Q: The target is kinesin light chain from Rotaria sp. Silwood2; the sequence may be one domain of it.
Target sequence: MFANCHMDIDRAMYDITSYDNALKHYEASLTIRKNELGECHSEVGISYSCIGAALCRQGEMHRSLENLHRTIKIQEQTLPSNNLELAETYNSLGLAYFTLNNLQQVANYFQKSLNIHLQILPEDHPAIRFAYNNLSRVLENDQRYEQVLLVHVKRR
Starting binder, a 63-residue minibinder: MKELFKKNFTPEQRERFKAEAKNPLDFQLLAREIFREDGKSEDEFYEFMNSISVFGMLEIVKQ

Structure prediction before any mutation:
């Protein structure tokens, strides 16, 4: 998900000394894309995800979350429900909420990401193990034993 | 902090983590970028991430 942003602009976006310039570039691109393509277009979603990434690097996690939520709203309308980009956006939302210590939302979004990966990838795929392990550890840390047991039973 | 983190990254790359990875999301993004720069596969990236976990990422970025 966020990896696509460095492919879409000249290297200024990920220059550690010019995050403000990268953000200005992405916001200008967002405005142009909304005007030319409409608010519910996959390229507008990409702009929101890039803005979210830049804000995350600046430590603006609440603003990053706002942009990630706009990204996921567009992706849910424009991508197949079993799309890997959608799964990666759910994973990013989970990590953002983990940074904010909102473990209930972490579990919610890691579960959504896992469900998509299970539809697409072999059960022994490293990405499946990663998603399962992260979800299980978050649920155990939040002391929601019943949910951990349910995840274990249904995702084997 | 973690031996697996030190084993997978050069000192220069580890300094990038200190400068850029302030939270688990940043950590995952940077780790994926570095694995791609090093020519490693997505599977190798996920095997590394499995060895660290989301809680391990938090421990590393808090340093």
The structures and binding outcomes discussed here are all computed; none has been measured. Take the starting design as the reference. The first mutation is E20Q, in the binder's helix 2, where E20 packs on the target's I16 and forms a salt bridge with its R57. How does the variant compare?

A: It is about as good a predicted binder as the reference, which stays unchanged. Q20 packs on the target's Y14 and R57 and hydrogen-bonds to its Y19. Glutamine has no charge to pair with R57, but these polar and packing contacts may make up for that.

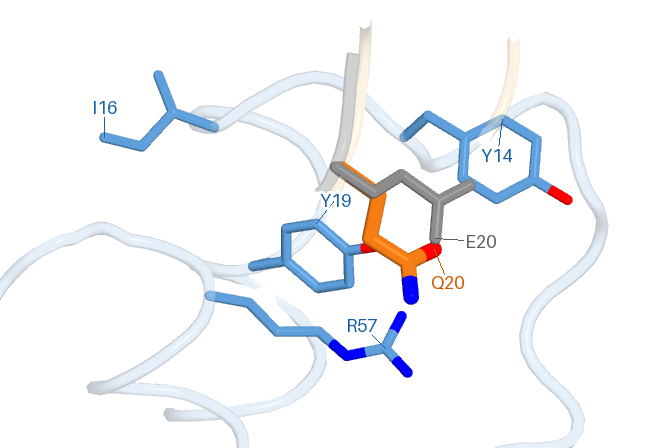
E20Q, with the old side chain in gray, the new one in orange and the target's Y14, I16, Y19 and R57 in blue. Each close-up shows one of several predicted models, with close polar atoms joined by dashes; the discussion ignores those that don't recur across predictions.

Q: Next is F55M, in helix 5. The binder's F55 packs on F98, R137, V138 and N141 of the target. What does methionine do there?

A: The variant is a poorer predicted binder, so F55 is kept. The model finds no placement for M55 that can be trusted, so there are no new contacts to read. Methionine is also hydrophobic, so the loss probably reflects the missing aromatic ring.

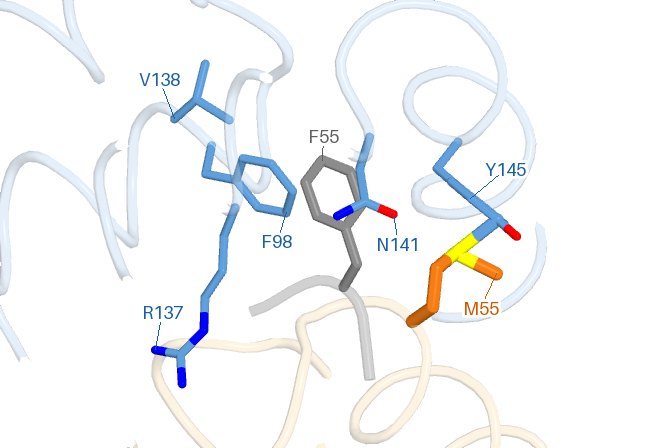
F55M beside the target's F98, R137, V138, N141 and Y145.

Q: Now R36E, in helix 3. The binder's R36 has only a slight contact with the target's A3. Does reversing its charge matter?

A: Computed binding hardly moves, and the reference keeps R36. E36 makes no lasting contact with the target. With so little contact at the start, there was probably little for the charge reversal to disturb.

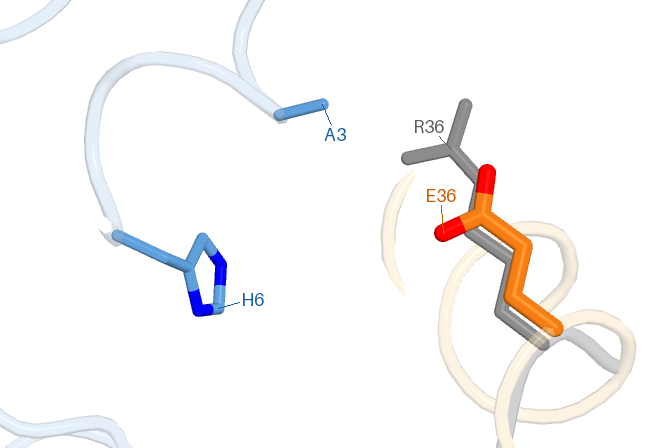
R36E near the target's A3 and H6.

Q: Also in helix 3, L25I changes the shape of a hydrophobic side chain. L25 packs on the target's F2, C56, S92 and L95. What is the result?

A: The two designs are close to equal in predicted binding, and L25 stays. I25 keeps F2, C56 and L95, gives up S92, and adds M61 and A96. Elsewhere, the binder's E20 loses its salt bridge with R57 but packs on Y14, while N23 loses T99 and Q28 loses L95. Leucine and isoleucine are alike in size and greasiness, which may be why the swap is tolerated.

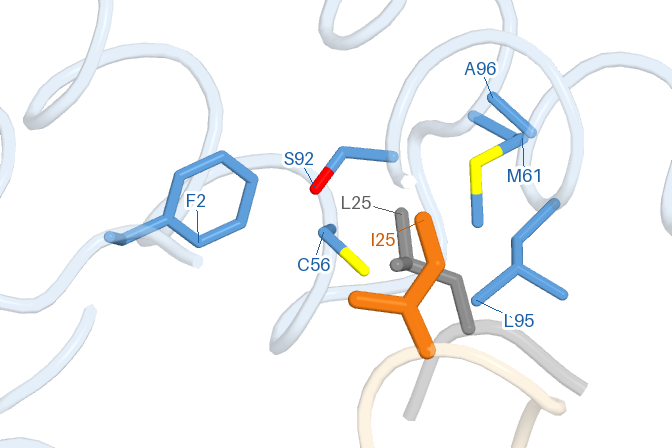
L25I among the target's F2, C56, M61, S92, L95 and A96.

Q: Back in helix 2, the mutation is A19G. A19 only grazes the target's I16. What happens when its small side chain is removed?

A: Nothing of note: predicted binding is level with the reference, which keeps A19. G19 has no steady contact with the target. The methyl group was probably contributing little at this spot.

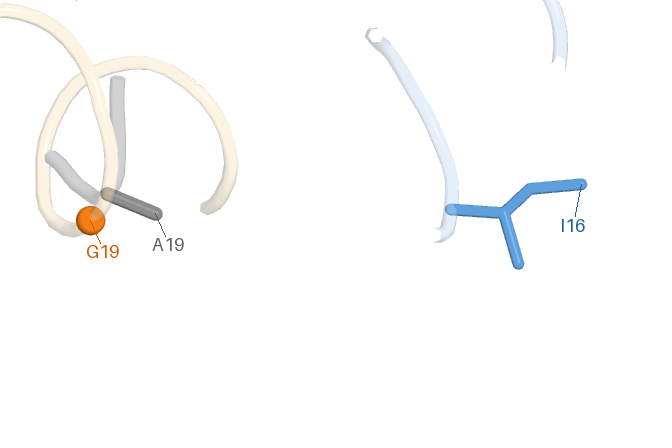
A19G near the target's I16.

Q: Consider D43Y, in helix 4. D43 packs on the target's P126. How does a large aromatic residue fare in place of a small charged one?

A: The variant is a better predicted binder and becomes the reference, so Y43 is carried forward. Y43 still packs on P126. Elsewhere, the binder's E20 gains packing on Y14 and L25 loses F2. A plausible reason is that tyrosine's ring offers the proline more nonpolar surface than aspartate can.

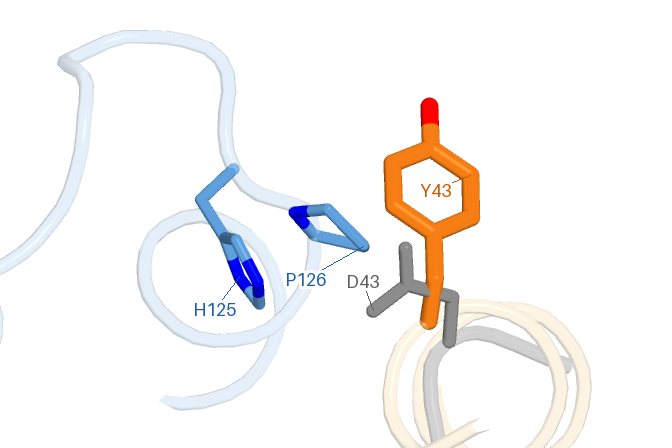
D43Y beside the target's H125 and P126.

Q: With Y43 in place, Q28F comes next, in helix 3. Q28 hydrogen-bonds to the target's N91 and packs on its L95. Is phenylalanine a fair exchange?

A: Computed binding goes up, and F28 joins Y43 in the reference. The hydrogen bond to N91 is gone, but F28 keeps L95 and adds F130, which the binder's M57 now touches as well. The likely reason is that a large hydrophobic ring suits these hydrophobic neighbors better than a polar amide does.

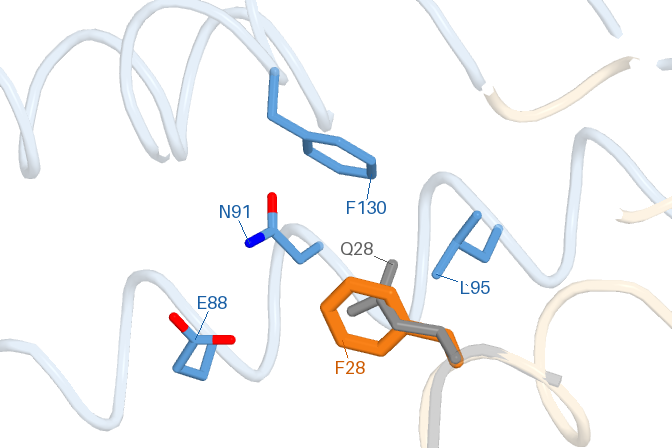
Q28F among the target's E88, N91, L95 and F130.

Q: N23S alters a loop residue. In the current reference, N23 hydrogen-bonds to the backbone of the target's C56 and packs on T99. What does the shorter serine do?

A: It leaves predicted binding roughly where it was, and N23 is retained. S23 makes only light contact with C56, M61 and T99. The asparagine's hydrogen bond therefore seems to be worth little overall.

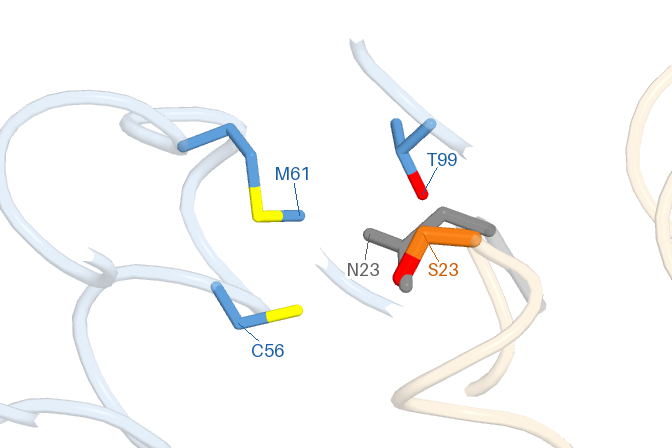
N23S beside the target's C56, M61 and T99.

Q: In helix 4, Y46R replaces a residue that hydrogen-bonds to the target's E88 and N91 and packs on P126, A127 and F130. Could arginine, with its positive charge, serve near E88?

A: Computed binding goes down by a large margin, and Y46 stays. The model gives no reliable position for R46, so its contacts can't be judged. A positive charge near E88 evidently doesn't rescue the variant; the loss of the aromatic ring is a likely cause.

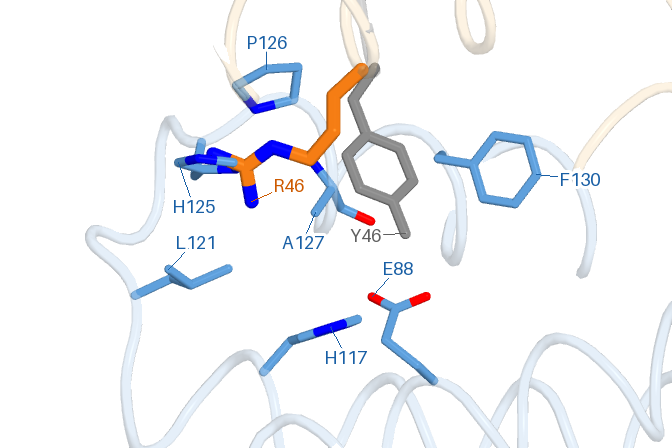
Y46R, with the variant laid onto the earlier design's pose, near the target's E88, H117, L121, H125, P126, A127 and F130.

Q: The same position can be tested with a hydrophobic residue, Y46I. The tyrosine's contacts are those just described. Is greasiness enough?

A: The variant is a far poorer predicted binder, and the reference again keeps Y46. I46 has no dependable modelled position either. Isoleucine can pack but can't form side-chain hydrogen bonds, and it has no ring. Taken with Y46R, this suggests that the site needs tyrosine's mix of aromatic and polar character.

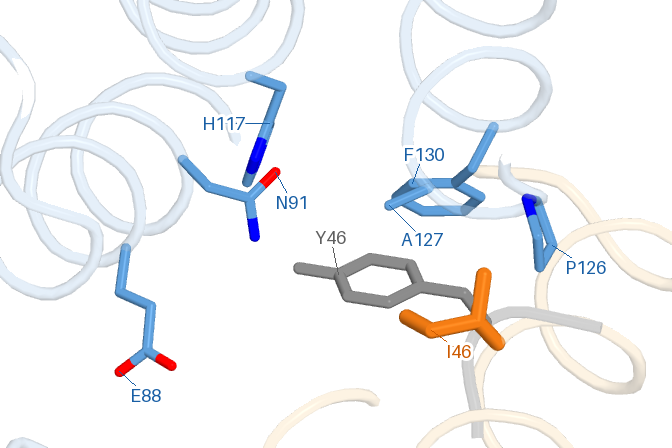
Y46I near the target's E88, N91, H117, P126, A127 and F130.

Q: V54M lies in helix 5. V54 packs on F98, F110 and N134 of the target. What does a longer hydrophobic side chain change?

A: A great deal: this is a far better predicted binder, and M54 enters the reference beside Y43 and F28. M54 keeps all three contacts and adds L95 and V106. Its extra length probably lets it cover more of this hydrophobic surface.

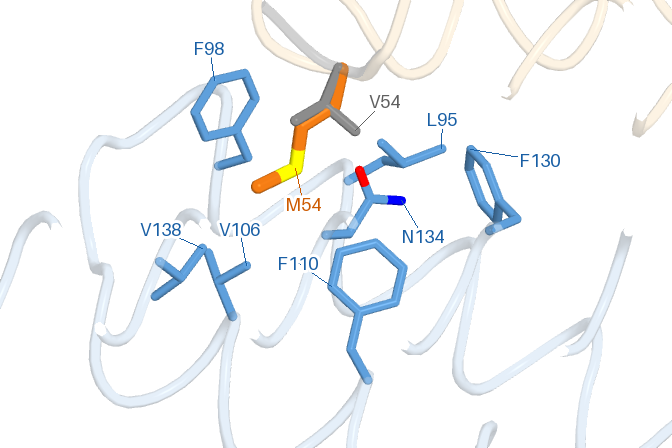
V54M among the target's L95, F98, V106, F110, F130, N134 and V138.

Q: Then N50A, in helix 4. N50 hydrogen-bonds to the backbone of the target's P126 and F130, and packs on R129 and F130. Can alanine stand in for it?

A: The variant is a better predicted binder, so A50 is carried forward too. A50 still packs on R129 and F130 but loses both hydrogen bonds, while the backbone of the binder's M54 gains one to N134. The contacts don't fully explain the gain. One possibility is that a small nonpolar residue is easier to bury here than a polar one.

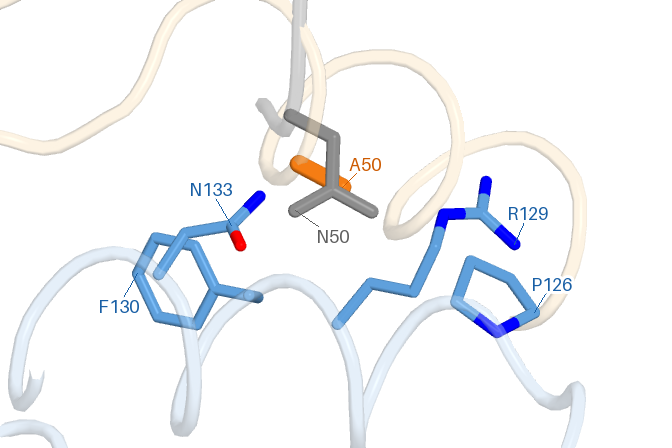
N50A beside the target's P126, R129, F130 and N133.

Q: E47R, also in helix 4, puts a positive charge where E47 packs on the target's P126 and forms a salt bridge with its R129. What follows?

A: Predicted binding comes out much the same, and E47 remains. R47 keeps P126 but can't form the salt bridge, since it carries the same charge as R129. That would be expected to cost something, and the contacts don't show why it doesn't.

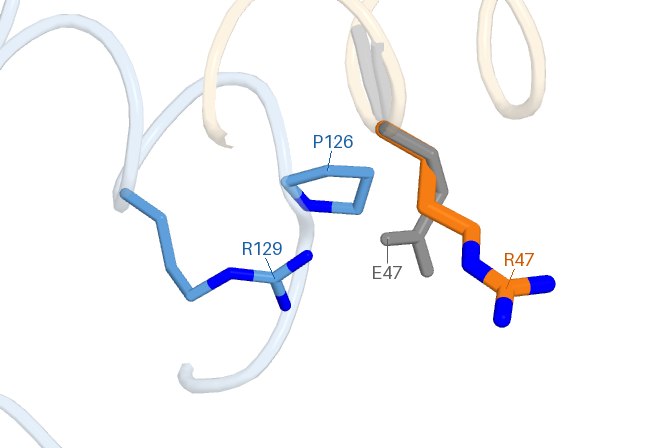
E47R beside the target's P126 and R129.

Q: Returning to helix 5, M54L swaps one hydrophobic residue for another. M54 packs on L95, F98, V106, F110 and N134, and its backbone hydrogen-bonds to N134. Does leucine match it?

A: No, the variant is a poorer predicted binder, and M54 stays. L54 keeps every one of those contacts except V106. Leucine's shorter side chain is the probable reason.

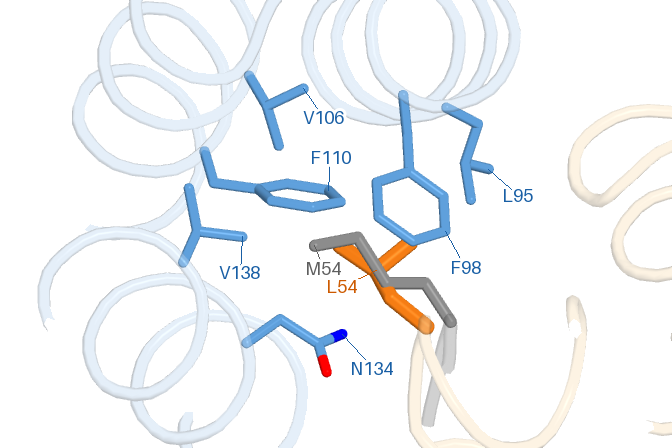
M54L among the target's L95, F98, V106, F110, N134 and V138.

Q: M54V restores the starting residue at that position, now alongside Y43, F28 and A50. M54's contacts are as just listed. How does valine do in this setting?

A: Computed binding goes down, so M54 is kept. V54 also loses V106 and holds the rest, including the backbone hydrogen bond. Other binder residues gain contacts: E20 with Y14, F55 with N141 and M57 with L95. These don't make up the difference, which again points to side-chain length.

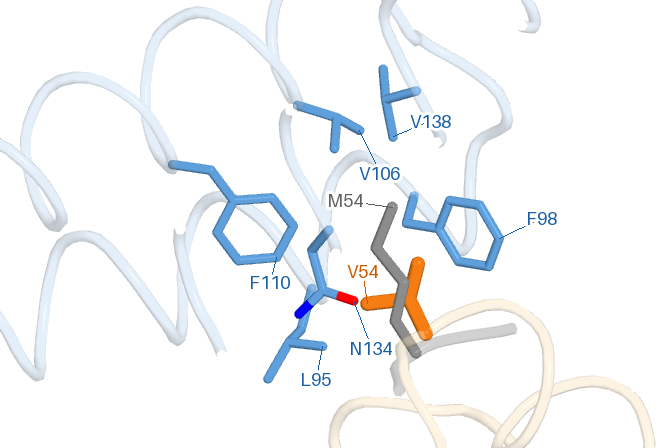
M54V among the target's L95, F98, V106, F110, N134 and V138.

Q: Y43D likewise restores a starting residue, in helix 4. Y43 now packs on the target's H125 and P126. Does aspartate still compare as it did before?

A: Not this time: the two are nearly equal in predicted binding, and the reference keeps Y43. D43 gives up the packing but hydrogen-bonds to H125, which may compensate. The tyrosine's earlier advantage therefore seems to depend on the rest of the design.

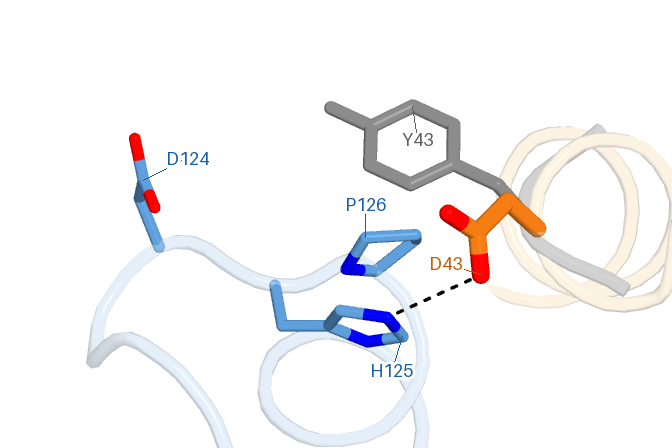
Y43D beside the target's D124, H125 and P126.

Q: R16E is in helix 2, where R16 sits close to the target's R11, a residue of like charge. What does reversing the binder's charge do?

A: It makes no real difference to predicted binding, and R16 stays. E16 forms no steady contact with the target, although the binder's E20 gains a hydrogen bond to Y19. Removing a like-charge pair could be expected to help, but without a lasting contact the effect is probably weak.

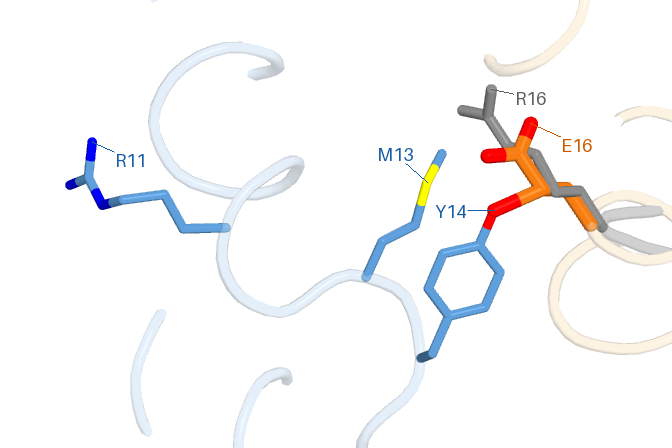
R16E near the target's R11, M13 and Y14.

Q: E20L revisits helix 2 with a hydrophobic residue. In the current reference, E20 forms a salt bridge with the target's R57. What replaces it?

A: Packing does, and predicted binding is again on a par with the reference, which keeps E20. L20 packs on M13, Y19 and R57, and its backbone hydrogen-bonds to R57. The new hydrophobic contact probably offsets the lost charge pair.

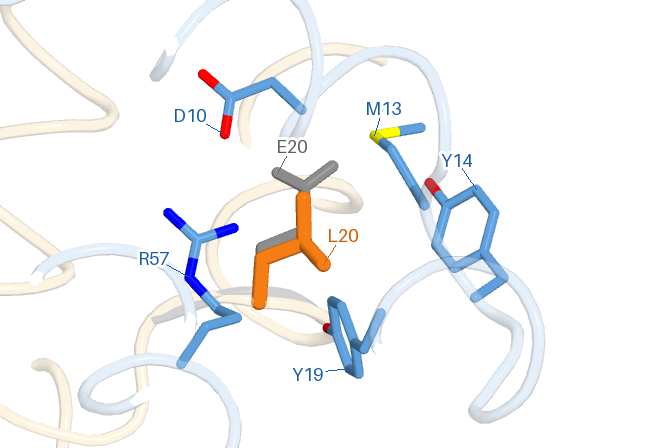
E20L among the target's D10, M13, Y14, Y19 and R57.

Q: D26A is in helix 3. D26 packs on the target's C56 and R57. What if it is cut back to alanine?

A: The variant neither gains nor loses appreciably in predicted binding, and D26 is kept. A26 packs on R57 alone. Elsewhere, the binder's E20 packs on Y14 and hydrogen-bonds to Y19, and N23 hydrogen-bonds to the backbone of C56. Those gains may balance the smaller side chain.

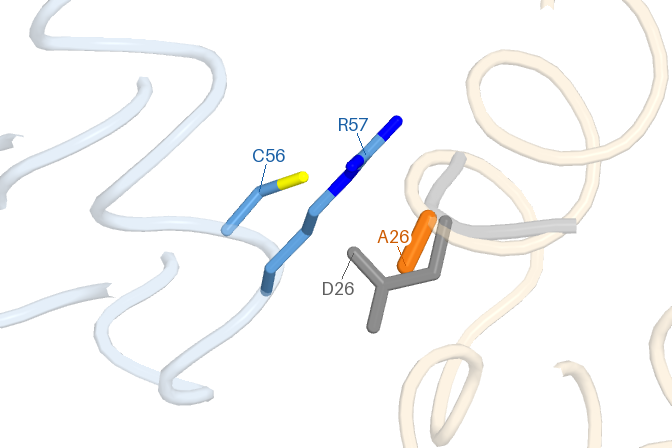
D26A beside the target's C56 and R57.

Q: Which design is the overall best, and how does it compare with the start?

A: It is the reference carrying D43Y, Q28F, V54M and N50A, and it is a far better predicted binder than the starting design.
Final sequence: MKELFKKNFTPEQRERFKAEAKNPLDFFLLAREIFREDGKSEYEFYEFMASISMFGMLEIVKQ

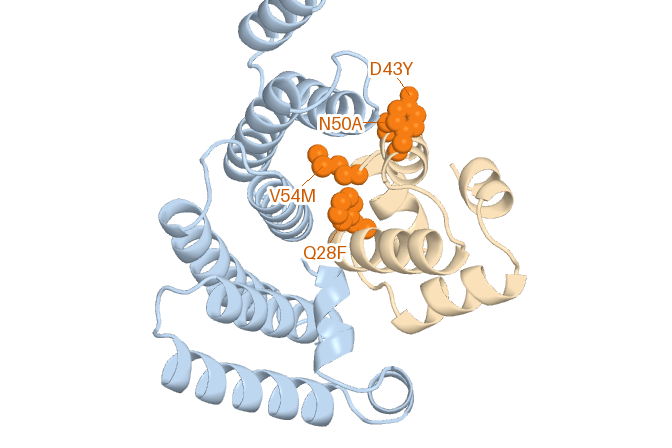
The whole final complex, with the target in pale blue, the binder in pale orange and the side chains that differ from the start as orange spheres.

Q: What, then, does this target want from a binder?

A: The predictions favor a hydrophobic and aromatic core supplied by the binder's helices 3, 4 and 5, set against the target's L95, F98, V106, F110, P126 and F130.

Position 46 is the most demanding one tested. It favors tyrosine, which both packs and hydrogen-bonds; a charged and a purely aliphatic replacement each cost a great deal. Position 54 favors a long, flexible hydrophobic side chain: methionine outranks both valine and leucine, the two that miss V106. Position 55 favors phenylalanine over methionine, and position 28 favors phenylalanine over glutamine, though each rests on a single comparison. At position 50, small and nonpolar alanine is preferred to asparagine, for reasons that remain unclear.

Position 43 is less settled. Tyrosine beats aspartate in the starting design, yet the two are level once the other mutations are present.

Around this core, the predictions are tolerant. Positions 16, 19, 20, 23, 26, 36 and 47 accept the changes tried with little effect, even where a salt bridge or hydrogen bond is lost, and position 25 accepts isoleucine for leucine. What to avoid, then, is disturbing Y46, shortening M54, or giving up the ring at F55 in exchange for polar contacts at the edge.